# Mutating a minibinder against the MHD2 domain of unc-13 homolog D

The target was the MHD2 domain of human protein unc-13 homolog D: EDAILPLMKFLEVELCYMNTNLVQENFSSLLTLLWTHTLTVLVEAAASQRSSSLASNRLKIALQNLEICFHAEGCGLPPKALHTATFQALQRDLELQAASSRELIRKY

The starting design was a 63-residue minibinder: MTEEEKVNVFIYIEFYRFLKALIEFLKGVIKKTNGKNKERLEKKLKELQKEKREVYEKHIKNA

In silico complex, binder last:
Amino acid sequence: EDAILPLMKFLEVELCYMNTNLVQENFSSLLTLLWTHTLTVLVEAAASQRSSSLASNRLKIALQNLEICFHAEGCGLPPKALHTATFQALQRDLELQAASSRELIRKY
Amino acid sequence: MTEEEKVNVFIYIEFYRFLKALIEFLKGVIKKTNGKNKERLEKKLKELQKEKREVYEKHIKNA
Repeated sequence: EDAILPLMKFLEVELCYMNTNLVQENFSSLLTLLWTHTLTVLVEAAASQRSSSLASNRLKIALQNLEICFHAEGCGLPPKALHTATFQALQRDLELQAASSRELIRKY
Repeated sequence: MTEEEKVNVFIYIEFYRFLKALIEFLKGVIKKTNGKNKERLEKKLKELQKEKREVYEKHIKNA
């Protein structure tokens, strides 16, 4: 049901394969390319789901999980490469959207 | 479509675009590779192309 689980399994298998089968220079370039692509997609998803705190919380958790996958316990991208300005802005936006509430039950 | 279903569709779109980007990157590496290593990477490329089609057909085409 949660599509993040198949995606994380895919990344784990395929990035391990590429780590083993590509020279380090090519593997690092691949990780950077895929991370940039990941952030682009999540920025669009966050903008599309801005009004839903539940969806924003799922995207926040997805970003956290994908960061863990790309860091790969030190075998992937280092924190400096992961924590670009785009990442920081996205993380901030998702935290606010997940916390903002939602329904605005106002006093009358 | 529910908010949860919309998030799942975005994640499958990410999955598809990952496969597309990975496939294009691997094509570039294959051009610069020879012999047994090239054959191994070409086999992997075909597996990724198949998976890309399956992700699209199962999760995106009708979403």

All structures and outcomes described here were computed predictions, untested by experiment.

The binder's first helix made most of the interface. Near its start, V7 lay against target A55, R58 and L59. In the middle, F15 and F18 met a largely nonpolar surface that included target L7, F10 and L34, and farther along, F25 reached target L30. The second helix supplied R40, hydrogen-bonded to target N21, and K44, in a salt bridge with target E14.

Each mutant was compared with its parent sequence, the best design up to that point.

## F18Y

Relative to the parent sequence, F18Y gave a roughly equivalent predicted binder. Tyrosine kept the contacts with target L7 and L11 and added a hydrogen bond to T38, but touched H37 in place of L34 and F70. The polar gain may have offset the lost nonpolar packing. The mutation was not kept.

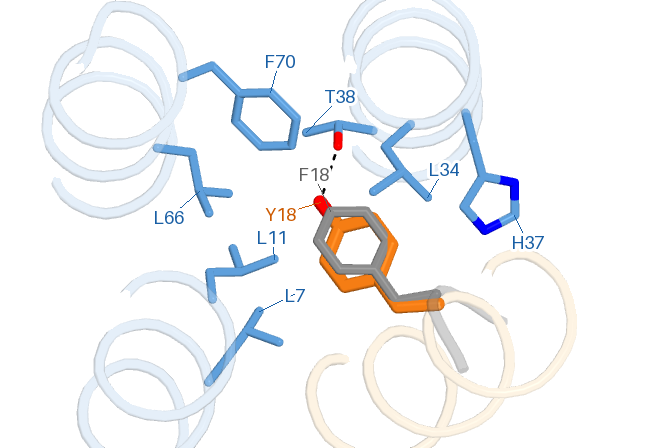
F18Y, with the old side chain gray, the new one orange, and target residues including L7, L34 and T38 blue. Dashes in these pictures mark polar contacts in a single prediction; the text counts only contacts that most of the models share.

## L26Y and V29Q

If the binder carried L26Y and V29Q, its complex was expected to form about as readily. Position 26 moved from target M18 to Y17, while Q29 gave up valine's contact with target L22 and only grazed N26. Binder F25 picked up target L22, perhaps compensating. The parent sequence stayed.

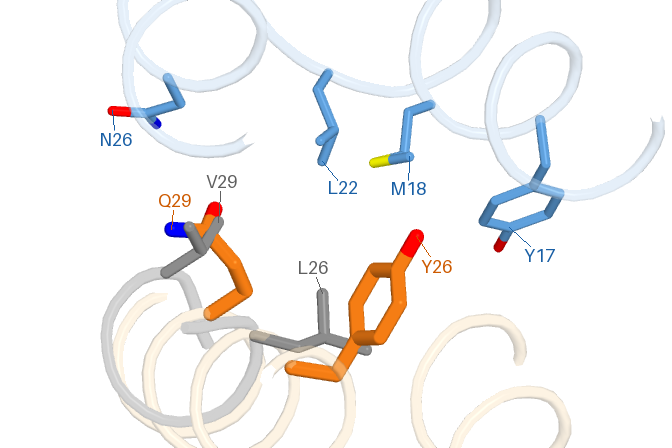
L26Y and V29Q with target Y17, M18, L22 and N26.

## L19R and E51V

The short version for L19R with E51V: worse predicted binding. V51 removed a negative charge near target E14 but lost its contact with target F10. R19 still leaned on that ring, where a charged side chain plausibly suited less well than leucine. Their effects could not be separated, and both were dropped.

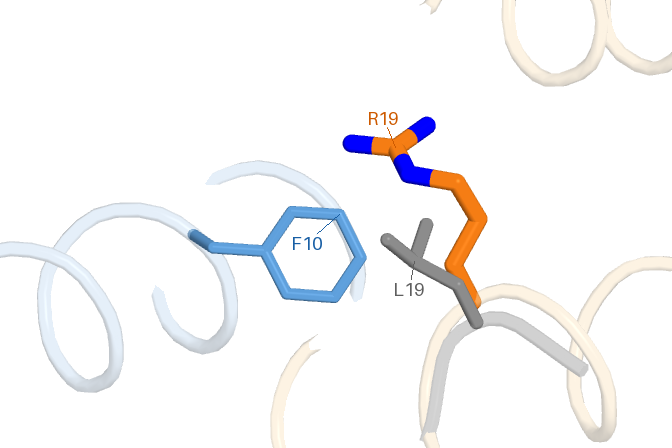
L19R with target F10.

## L26I and R40Q

L26I with R40Q was best thought of as a downgrade to predicted binding. Isoleucine still met target M18, but the shorter Q40 lost arginine's hydrogen bond to target N21. That loss may have mattered, although neither mutation was tried alone. Neither was kept.

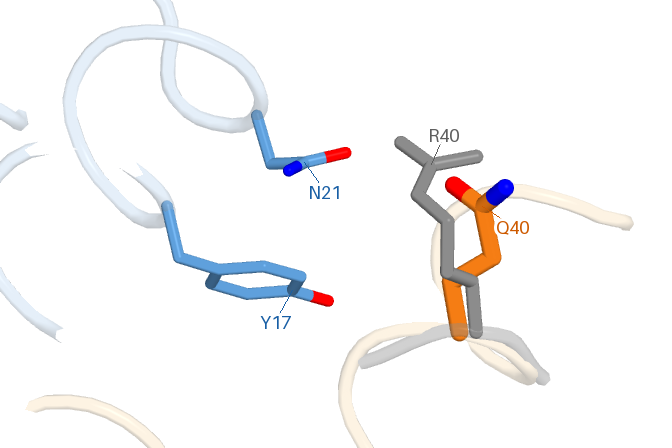
R40Q with target Y17 and N21.

## A21L and H59Y

With A21L and H59Y in place, predicted binding rose. Alanine had scarcely reached target L33 and L34, whereas leucine rested against L34 and H37. Position 59 had no consistent target contact before or after. Filling space at 21 was the more apparent explanation, though unproven, and both mutations entered the parent sequence.

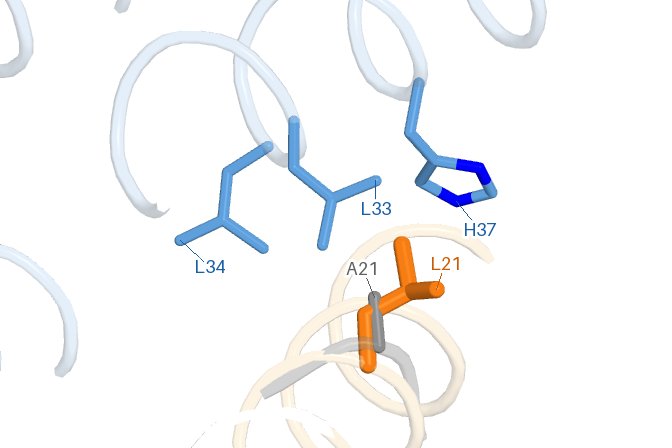
A21L with target L33, L34 and H37.

## N8T

Relative to the new parent sequence, N8T made a poorer predicted binder. Threonine still touched target A3 and hydrogen-bonded to R58, but lost asparagine's hydrogen bonds to the backbone of target E1 and A3. Its short, branched side chain may have fitted this end of the target less well. N8 stayed.

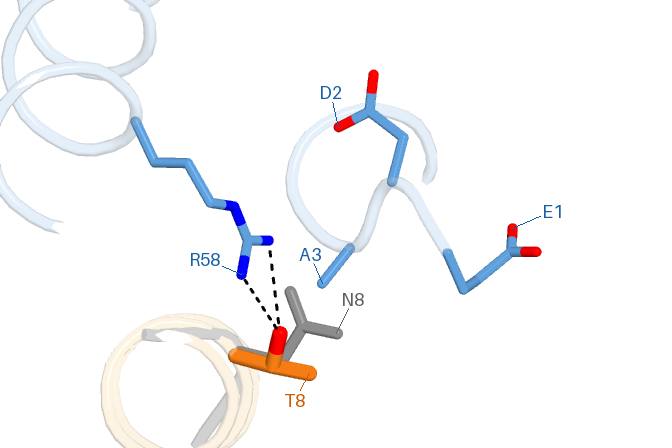
N8T with target E1, A3 and R58.

## N8T and L26M

If the binder carried both N8T and L26M, its complex was expected to form less readily. T8 again lacked the bonds to the target backbone, and M26 met target M18 as leucine had, with no evident rescue. Both were discarded.

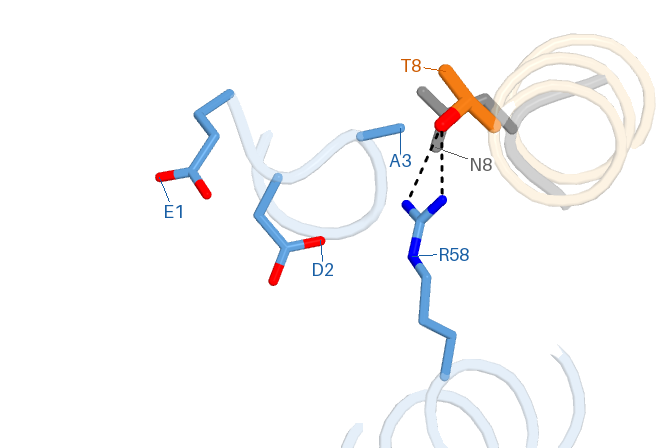
N8T with target E1, D2, A3 and R58.

## E14L

The short version for E14L: far better predicted binding. Glutamate had hydrogen-bonded to target H37 and T38 and touched V41. Leucine gave up those bonds and nestled against target L7, T38 and V41. Burying a charge means stripping water from it, and here that probably cost more than the hydrogen bonds repaid. E14L was carried forward.

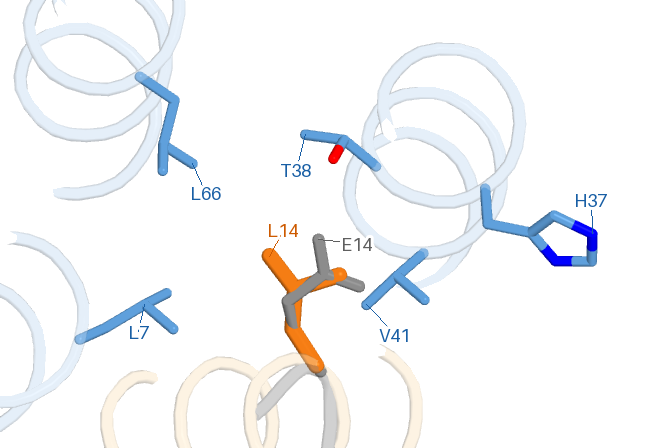
E14L with target L7, H37, T38 and V41.

## N8Q and F25S

N8Q with F25S could be thought of as neutral for predicted binding. In this parent sequence N8 only touched target A3, whereas Q8 hydrogen-bonded to the backbone of target E1 and A3. S25 kept target L30 but lost N26 and S29. The changes may have cancelled, or each mattered little. Neither was adopted.

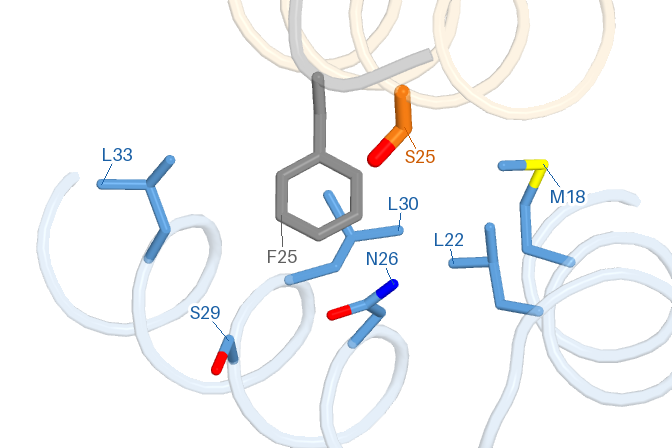
F25S with target N26, S29, L30 and L33.

## F10M and F25N

With F10M and F25N in place, modelled binding stayed about level. M10 kept target A45 and traded E44 and S48 for Q49, while N25 retained only target L30. Neither aromatic ring appeared essential, but the parent sequence was unchanged.

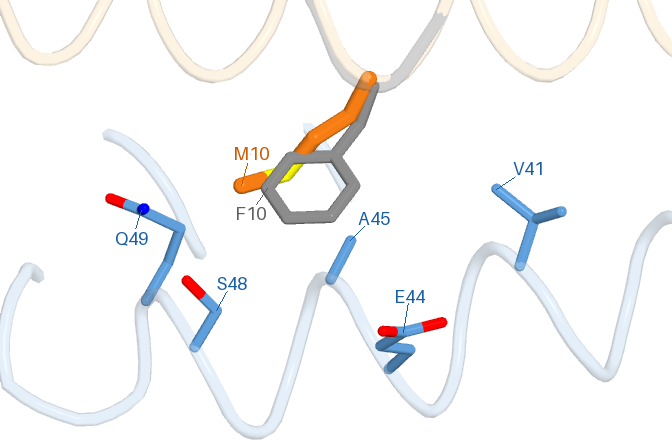
F10M with target E44, A45, S48 and Q49.

## N8F

Relative to the parent sequence, N8F made a far poorer predicted binder. The ring lay against target R58 instead of A3. Elsewhere, binder F15 lost target P6 and binder L21 lost target L33, suggesting that the bulk disturbed how the helix sat. The mutant was set aside.

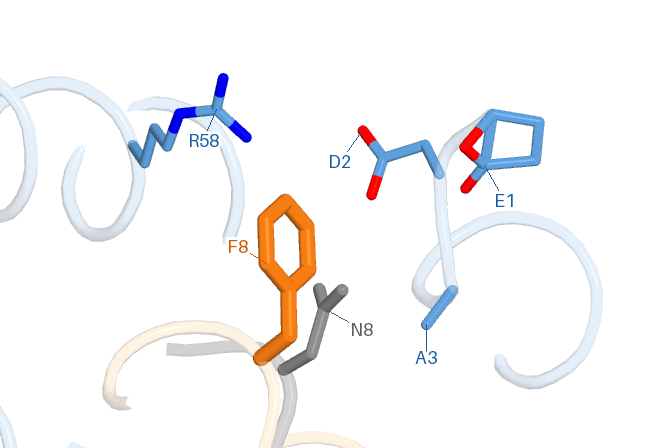
N8F with target E1, A3 and R58.

## N8Y

If the binder carried N8Y, its complex was expected to form far less readily. Tyrosine hydrogen-bonded to the backbone of target E1 but left A3, and distant binder R40 lost its bond to target N21. As with phenylalanine, the ring was probably too large. N8 was retained.

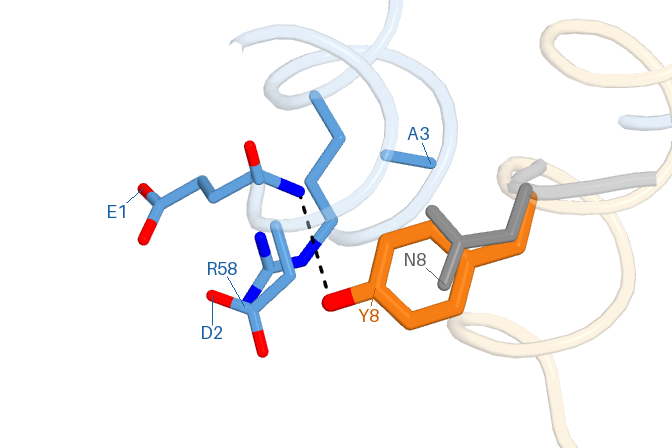
N8Y with target E1, A3 and R58.

## N8D and R17S

The short version for N8D with R17S: better predicted binding. D8 kept target A3 and formed a salt bridge with R58, though it also sat near the like charge of target D2. R17 had only brushed target H37 and V41, whereas the small S17 lay against H37 and hydrogen-bonded to it. Both joined the parent sequence.

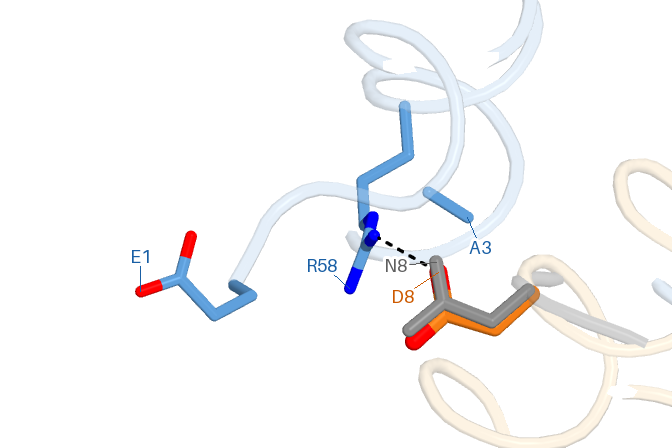
N8D with target E1, A3 and R58.

## D8N

The reversion D8N was best thought of as neutral for predicted binding. Asparagine exchanged the salt bridge to target R58 for hydrogen bonds to the backbone of E1 and A3, and removed the charge near target D2. Because this mutant still had S17, the previous gain probably came mainly from R17S. D8 stayed.

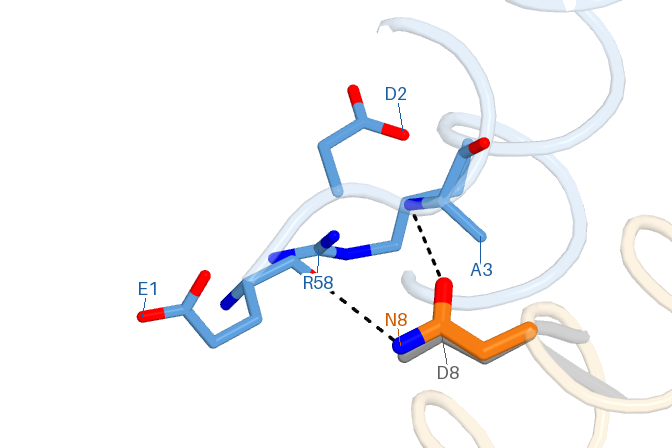
D8N with target E1, D2, A3 and R58.

## F18M

With F18M in place, predicted binding rose slightly. Methionine kept the contacts with target L7, L11, L34, T38 and F70 and lost H37, while binder L22 regained target F10. A flexible chain may have settled more easily here, though the contacts did not clearly explain the gain. F18M was kept.

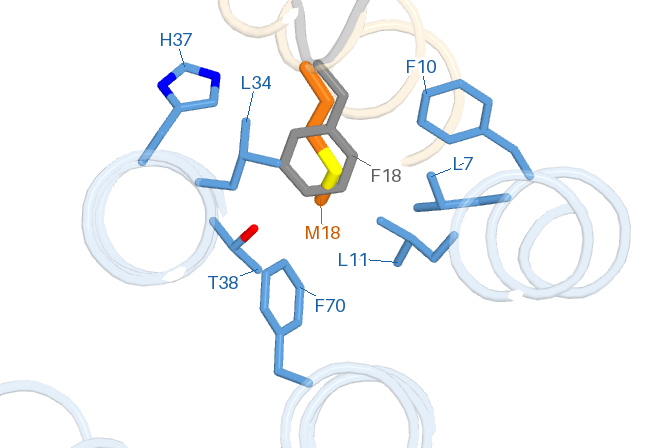
F18M with target L7, L11, L34, T38 and F70.

## The final design and what the target favored

The best design carried N8D, E14L, R17S, F18M, A21L and H59Y: MTEEEKVDVFIYILFYSMLKLLIEFLKGVIKKTNGKNKERLEKKLKELQKEKREVYEKYIKNA

It was predicted to bind far better than the starting design, with a confidently modelled interface. Binder Y59 now touched target P6, another reason not to credit A21L alone for their joint gain.

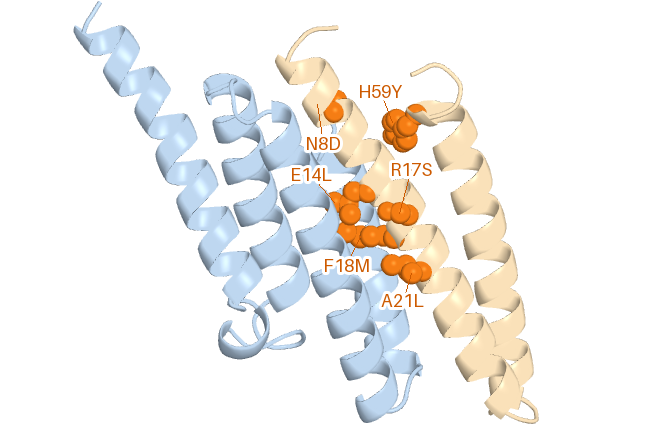
The final complex, with the target pale blue, the binder pale orange and the side chains that differ from the start as orange spheres.

The predictions favored a nonpolar core along the binder's first helix. Leucine at 14, facing target L7, T38 and V41, gave the largest gain. Methionine was slightly preferred to phenylalanine at 18, and leucine at 21 helped when paired with tyrosine at 59. Binder F15, L19 and L22 covered target F10, while positions 10 and 25 tolerated losing their rings in the pairs tried.

Beside that core, the predictions favored small polar side chains: serine at 17, facing target H37, and aspartate or asparagine at 8, near target A3 and R58. They argued against glutamate at 14, threonine at 8 and especially an aromatic ring at 8. More tentatively, since the evidence came from paired mutations, they favored keeping binder L19 and E51 against target F10, and binder R40 within reach of target N21.